# Reshaping a nanobody against a DJ-1/PfpI domain protein

The target is a DJ-1/PfpI domain-containing protein from a bilaterian animal, possibly a single domain of it.

Target sequence: MAKKSALVLLSEGSEEMEFVISVDVLRRAGVDVTVAGVQGKNVHDCSRQVKIMPDMSLEEATEKSKYDVVVLPGGLKGSETFAKSNVVGKLLKDQEESGRVIAAICAAPIALKAHKICLGKKLTGYPSVKDNLTEGDQYSYQSEKVVVDGNLITSQGPGTAFEFALAVAEKLVGKDAANTVSKQMLL

Starting nanobody: QVKLEESGGGSVQTGGSLRLTCAASGRTASEYNFGWFRQAPGKEREFVSGISAAGILKGYADSVKGRFTISRDNAKNTVDLQMNSLKPEDTAIYYCAAQSRNIYDFTVENAKYWGQGTQVTVSS

The predicted pose of the binder on its target:
């Protein structure tokens, strides 16, 4: 069977726990993960100064393939960068229109609002961005660790990143495979 | 390197409105989060409202939520605070401030630049 694919975005100021846990869990689940740097194929400084080199630029990644999931890690600066980026906006619109999965954690859901993605759906995010997400009644905010509504998966923050990544894995490769990964990681 | 100048202060009756403007100058002004703080007589300076550099994220103290609205115009390098339904308790000197840290952790201690302040007086 064809391997499922994921595009995990990386920005200056991204939350490195959410980013790394997403990549790690999805790869353990057998997902083909590409890391795309919003600022190009350069070392990115994450929110707590962990330095990460992406696989390629975001532009290259979107030209090269389409992905079963696009994952947006949080971080306030990183999330605002996603919200302002036209390339991210086009990527998310294409993802939504095709019915493929979008996953966003922590502050990253503000990019969904900025680009008018998945309007009307249930979602969550980091508590401090709740007011932004609920302004204009465009979403139904849930105070849950992980919220799955169709092809949209959202979660609250670094402490929920394992549950978030496992929910994404379950969506792509099924519950039994995700549970196997969880047990192997001693979760 | 960033300079801040407040305007729009004055006197108003309870229930009235005022609009404060903070004019920011300096080459990197657009890169900062901006906010308003206030200091009433005999009290410590307190956070009122903040807005992220991108203008996407906004924060409000509980005491002003629903009555005050913060906005920014990066083309003009201005930050505005629209104050509606004013109460005598809103009487204070209002200060514009800038910081480069987390917008949701905007404190007197982590503000890098300050304006000189503008007086707001709300009479019964």
């Amino acid at each position: 069977m064809a391997k499922k694919s994921a595009l995990v975005l990386l920005s200056e100021g991204s939350e490195e726990m959410e980013f790394v846990i997403s990549v790690d869990v999805l790869r353990r689940a057998g997902v083909d993960v590409t890391v795309a740097g919003v600022q190009g194929k350069n070392v990115h400084d994450c929110s707590r100064q962990v330095k990460i080199m992406p696989d390629m630029s975001l532009e290259e990644a979107t030209e090269k393939s389409k992905y079963d999931v696009v994952v947006l890690p949080g971080g306030l600066k990183g999330s605002e960068t996603f919200a302002k980026s036209n390339v991210v906006g086009k990527l998310l619109k294409d993802q939504e229109e095709s019915g493929r999965v979008i996953a966003a954690i922590c502050a990253a859901p503000i990019a969904l609002k900025a680009h008018k993605i998945c309007l009307g759906k249930k979602l969550t995010g980091y508590p401090s961005v709740k007011d932004n997400l609920t302004e204009g009644d465009q979403y139904s905010y849930q105070s849950e660790k992980v919220v799955v509504d169709g092809n949209l998966i959202t979660s609250q923050g670094p402490g929920t990143a394992f549950e978030f990544a496992l929910a994404v894995a379950e969506k792509l490769v099924g519950k039994d495979a995700a549970n196997t990964v969880s047990k192997q990681m001693l979760l | 390197q960033v300079k801040l100048e407040e305007s729009g202060g004055g006197s108003v009756q309870t229930g009235g409105s005022l609009r404060l403007t903070c004019a920011a100058s300096g080459r990197t002004a657009s890169e900062y989060n901006f906010g308003w703080f206030r200091q009433a007589p005999g009290k410590e300076r307190e956070f009122v409202s903040g807005i992220s550099a991108a203008g996407i994220l906004k924060g409000y103290a509980d005491s002003v939520k629903g009555r005050f609205t913060i906005s920014r115009d990066n083309a003009k390098n201005t930050v505005d605070l629209q104050m509606n339904s004013l109460k005598p308790e809103d009487t204070a000197i209002y200060y514009c401030a800038a910081q480069s840290r987390n917008i949701y952790d905007f404190t007197v201690e982590n503000a890098k630049y300050w304006g000189q302040g503008t007086q707001v007086t709300v009479s019964s």

The site is mostly helical, taking in target L76 to K84, A107, I110 and S128 to N132, with loop residues such as S47 and Y126 alongside. Numbering is sequential along each chain rather than by an antibody scheme. Every structure and outcome here is computed, not measured.

## 1. A54N and L57H

The A54N/L57H variant is predicted to bind far worse than the start. In CDR2, A54 originally rests against target E80 and K84, and L57 against E80, I110 and N132. Making both polar may spoil that fit, but the variant cannot be placed reliably. The start remains the running best.

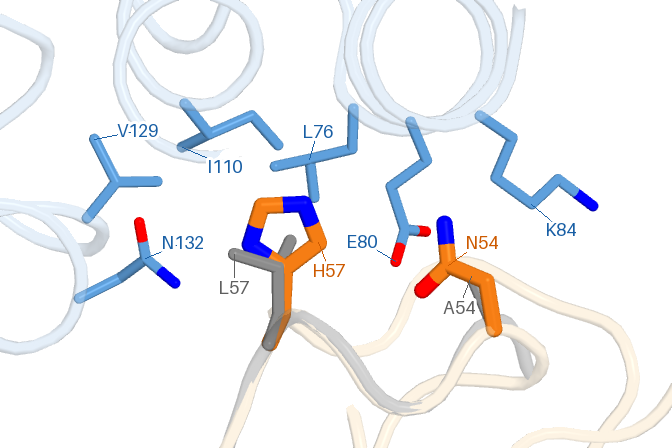
A54N and L57H, laid onto the earlier pose, near target E80, K84, I110 and N132, with old side chains gray, new ones orange and target residues blue. These views use one predicted model apiece and draw its polar contacts as dashes; some don't hold up in repeat predictions, and the text doesn't count them.

## 2. A54L and N102H

With A54L and N102H applied, predicted binding is greatly enhanced. L54 keeps alanine's neighbors and adds a backbone hydrogen bond to target E80, its larger side chain plausibly covering the stems of E80 and K84 better. In CDR3, residue 102 moves from target L76 to S47 and K77, while binder E31 gains a salt bridge to K77. Neither change can take sole credit, and both enter the running best.

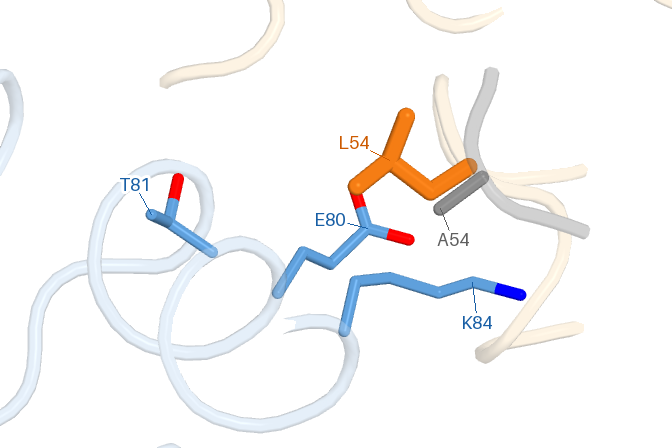
A54L beside target E80, T81 and K84.

## 3. L54D and L57F

L54D with L57F sends predicted binding down. D54 gains a salt bridge to target K84 but puts negative charge beside E80, which may cancel the benefit. L57 by now touches target L76, V129 and N132, and phenylalanine adds S128. Binder I56 loses its backbone hydrogen bonds to E80 and N132, suggesting a displaced loop.

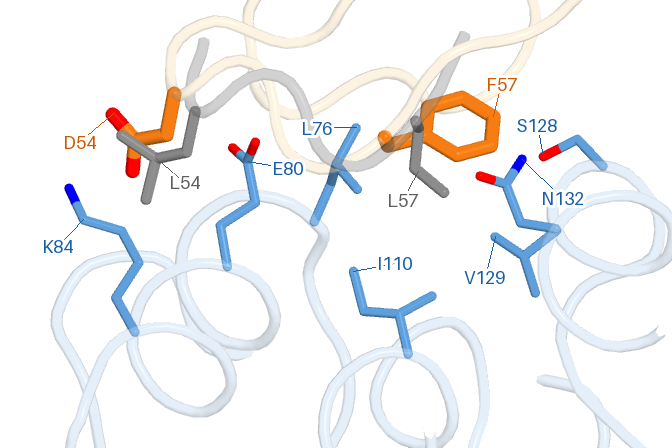
L54D and L57F among target L76, E80, K84, V129 and N132.

## 4. H102F and I103L

For H102F with I103L, the modelled interface is far weaker. F102 keeps histidine's contacts with target S47 and K77 and reaches G13, while residue 103 only grazes L76 either way. Binder R101 now sits near the like-charged K77. That repulsion, or losing a polar ring, could contribute, though the contacts hardly explain so large a drop.

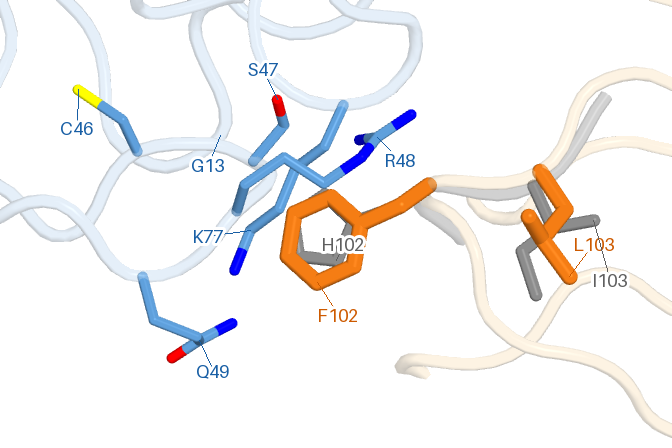
H102F and I103L near target G13, S47 and K77.

## 5. L54Y and R101K

With L54Y and R101K, binding is expected to be much reduced. Y54 keeps leucine's contacts and adds a hydrogen bond to target K77. K101 still lies along K77 but loses arginine's salt bridge to E80. Lysine keeps the charge, so arginine's reach and broad guanidinium group may be what matters, although tyrosine's bulk could also cost something.

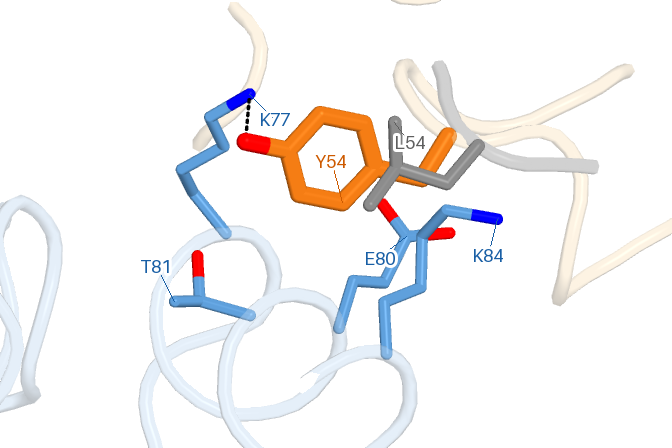
L54Y beside target K77, E80 and K84.

## 6. E31K and R101K

E31K with R101K lowers predicted binding steeply. In the running best, E31 of CDR1 pairs with target K77, and R101 with E80. The variant has no trustworthy placement, but reversing the charge opposite K77 while again removing the arginine could plausibly undo both pairings.

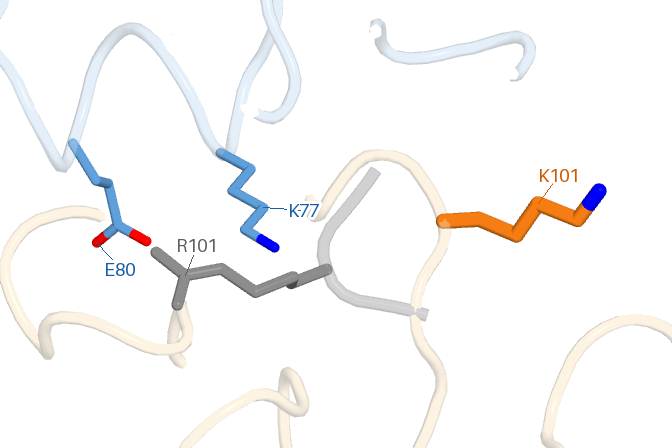
R101K, laid onto the earlier pose, near target K77 and E80.

## 7. L54M and L57Y

The L54M/L57Y variant is predicted to bind worse. Flexible, nonpolar methionine reproduces leucine's contacts with target E80 and K84. Y57 hydrogen-bonds to the target's S128 backbone but leaves N132, and binder E31 loses its bridge to K77. CDR3 gains hydrogen bonds too, so added bonds alone do not ensure a better prediction.

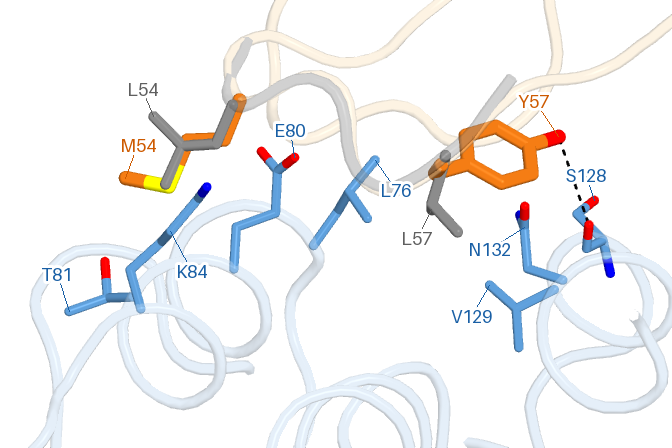
L54M and L57Y among target L76, E80, K84, S128 and N132.

## 8. L57K and H102Y

With L57K and H102Y in place, computed binding is sharply reduced, and the model settles on no dependable arrangement. Lysine brings charge where leucine meets the nonpolar target L76 and V129. Tyrosine needs more room than histidine beside S47 and K77. Either could be responsible.

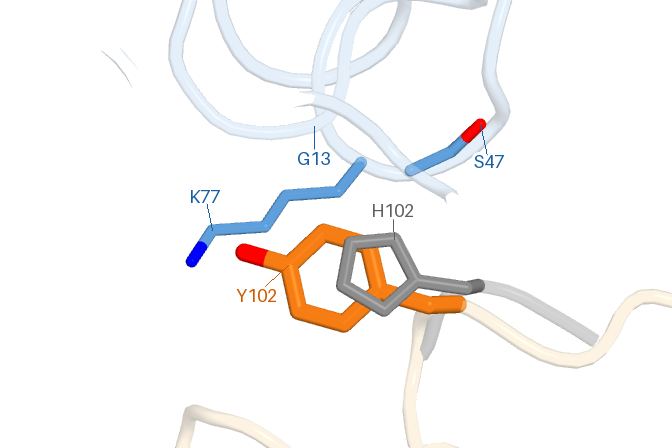
H102Y, laid onto the earlier pose, near target G13, S47 and K77.

## 9. E31Y and S52R

For E31Y with S52R, predicted binding falls a long way. The changes remove the acid paired with target K77 and the CDR2 hydroxyl bonded to E80. Arginine might seem a natural partner for E80, but it may not fit in serine's space. The variant's position is too uncertain to tell.

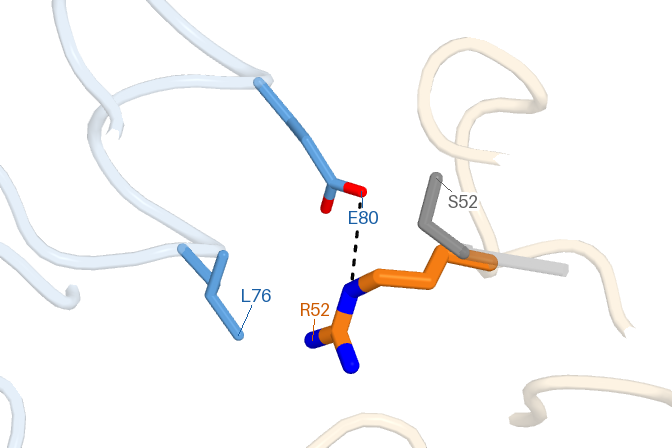
S52R near target L76 and E80.

## 10. L57F and R101Q

The L57F/R101Q variant is expected to bind worse. F57 again adds target S128 to leucine's contacts, and binder I56 again loses its backbone bond to N132. Neutral Q101 stays against K77 but gives up the E80 salt bridge. Every aromatic substitution at 57 so far accompanies a decline, though always alongside another change.

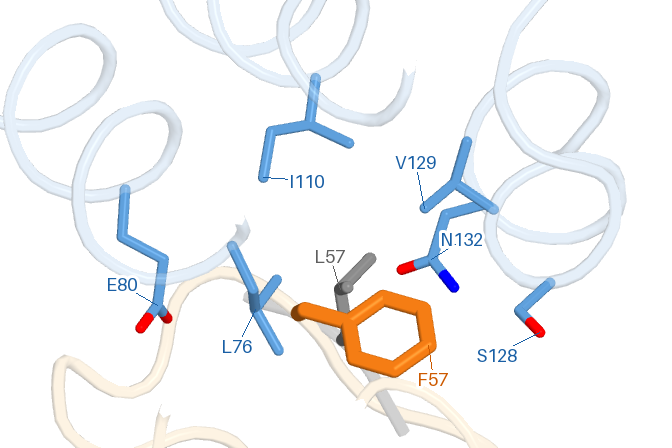
L57F among target L76, S128, V129 and N132.

## 11. A53G and I56V

With A53G and I56V applied, predicted binding is enhanced. A53 only brushes target E80, whereas G53 gives it a backbone hydrogen bond, as binder G55 now does. V56 keeps isoleucine's contacts, including K84 and I110, and adds A83. Trimming both side chains seems to let CDR2 close around E80. The bridge from binder E31 to K77 disappears, so it looks dispensable. Both changes join the running best.

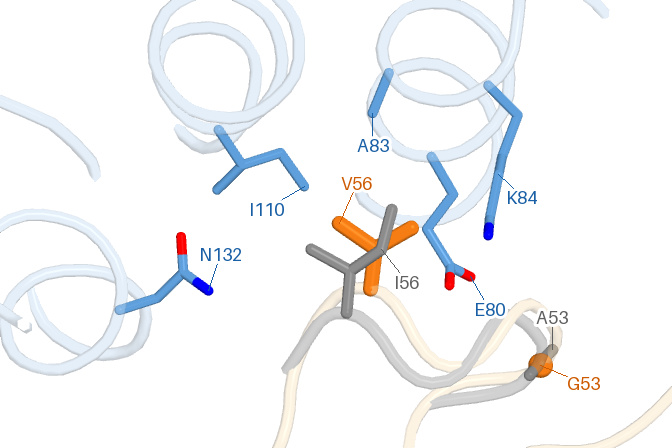
A53G and I56V near target E80, A83, K84 and I110.

## 12. Y104L and D105E

Y104L with D105E moves predicted binding upward. In CDR3, L104 gives up tyrosine's A107 contact and its hydrogen bond to the target's L76 backbone, but stays against L76 and Y126 and bonds to S128 through its own backbone. Residue 105 trades a hydrogen bond with S128 for one with Y126, also lying against that residue, probably helped by glutamate's extra length. The pair is carried into the running best.

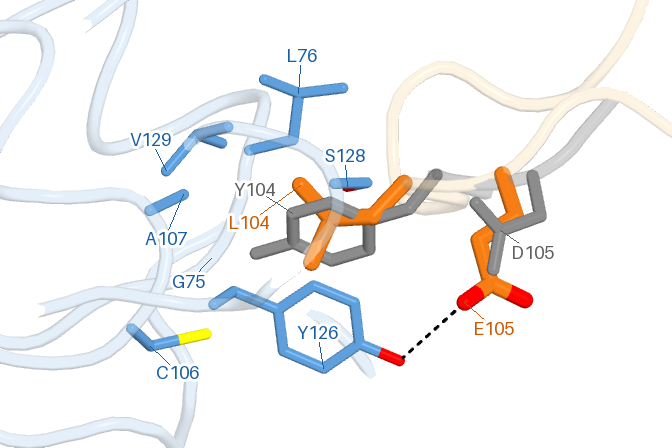
Y104L and D105E near target L76, A107, Y126 and S128.

## 13. S52Y and H102E

For S52Y with H102E, the interface is predicted to be far weaker. Y52 touches target L76 but loses serine's contact and hydrogen bond with E80, perhaps through sheer bulk. E102 keeps S47 yet leaves K77, despite the complementary charge. Binder L57 also parts from L76, and L104 loses its bond to S128.

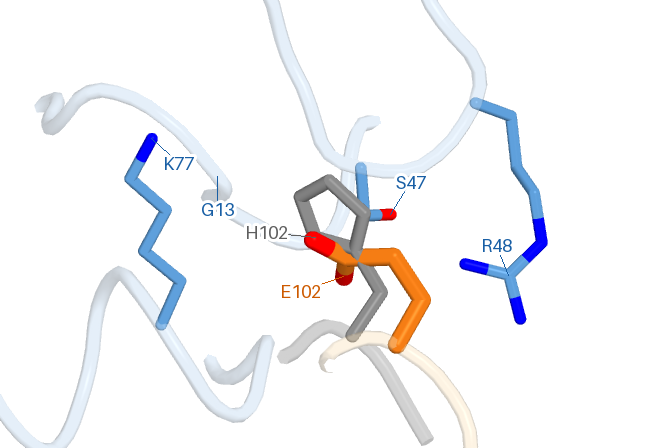
H102E near target S47, R48 and K77.

## 14. S52L and E105F

With S52L and E105F, modelled binding is greatly reduced, leaving no credible placement to inspect. Neither new side chain can make its predecessor's hydrogen bond, to target E80 and Y126 respectively. Each larger residue tried at 52 accompanies a steep fall, suggesting that space there is tight.

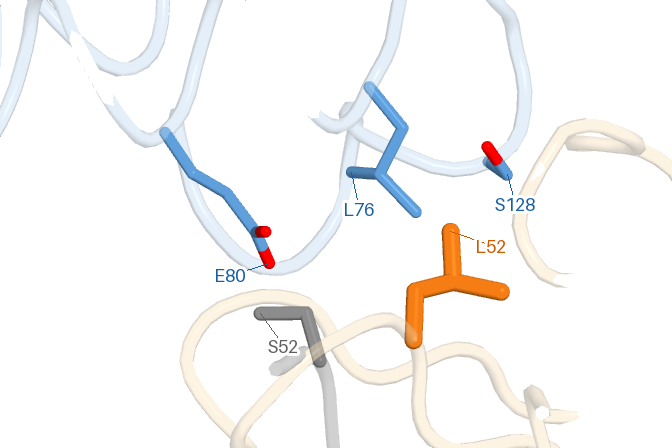
S52L near target L76, E80 and S128.

## 15. R101H and L104Y

R101H with L104Y takes predicted binding down. H101 hydrogen-bonds to target E80 but lacks arginine's salt bridge and its backbone-to-backbone bond with K77. The restored Y104 touches more of the target, including A107 and V129, yet framework residue K65 loses its salt bridge to target D131. Broader contact at 104 apparently does not offset these losses.

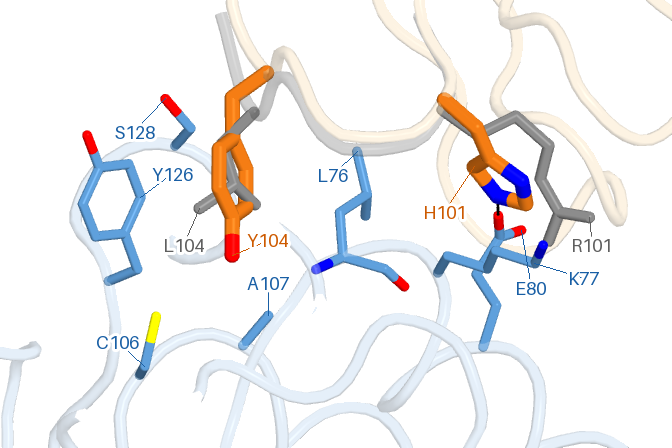
R101H and L104Y among target L76, K77, E80, Y126 and S128.

## 16. R101K and I103R

The R101K/I103R variant is predicted to bind far worse. K101 loses both the salt bridge to target E80 and the backbone bond to K77, and brings its charge close to K77's. R103, like isoleucine, scarcely reaches L76, so an arginine there offers no visible compensation.

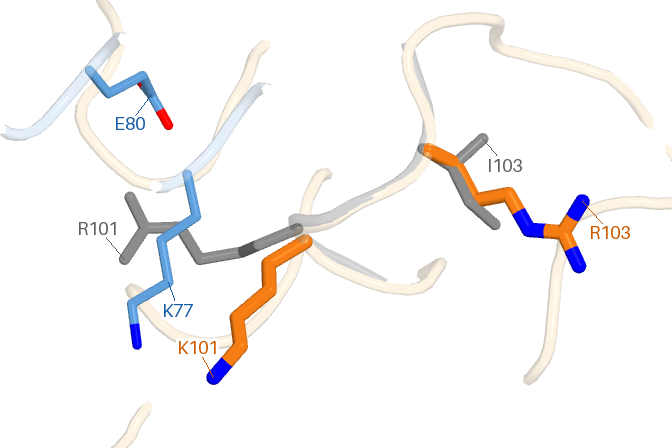
R101K and I103R near target K77 and E80.

## What this target wants

The best design is variant 12, carrying A53G, A54L, I56V, N102H, Y104L and D105E. Its interface is confidently modelled, and it is predicted to bind far better than the start.

Final nanobody: QVKLEESGGGSVQTGGSLRLTCAASGRTASEYNFGWFRQAPGKEREFVSGISGLGVLKGYADSVKGRFTISRDNAKNTVDLQMNSLKPEDTAIYYCAAQSRHILEFTVENAKYWGQGTQVTVSS

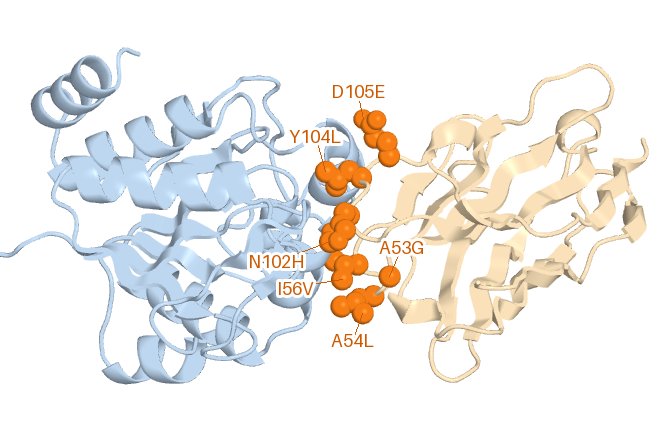
The final complex, with the target pale blue, the binder pale orange and side chains that differ from the start as orange spheres.

The predictions favor a binder that surrounds target E80, using a small hydroxyl at 52, backbone hydrogen bonds from G53 through V56, and a salt bridge from R101. They favor modest aliphatic side chains around it: L54 against E80 and K84, V56 against A83 and I110, and L57 and L104 against L76. Toward the edges, H102 meets target S47 and K77, E105 bonds to Y126, and K65 pairs with D131.

They disfavor bulk at 52, aromatic or charged residues at 57, and the replacements tried for R101, L54 and H102, even lysine for arginine. Because the changes all come in pairs, these preferences are inferences, best supported where a pattern repeats, as at 52, 57 and 101.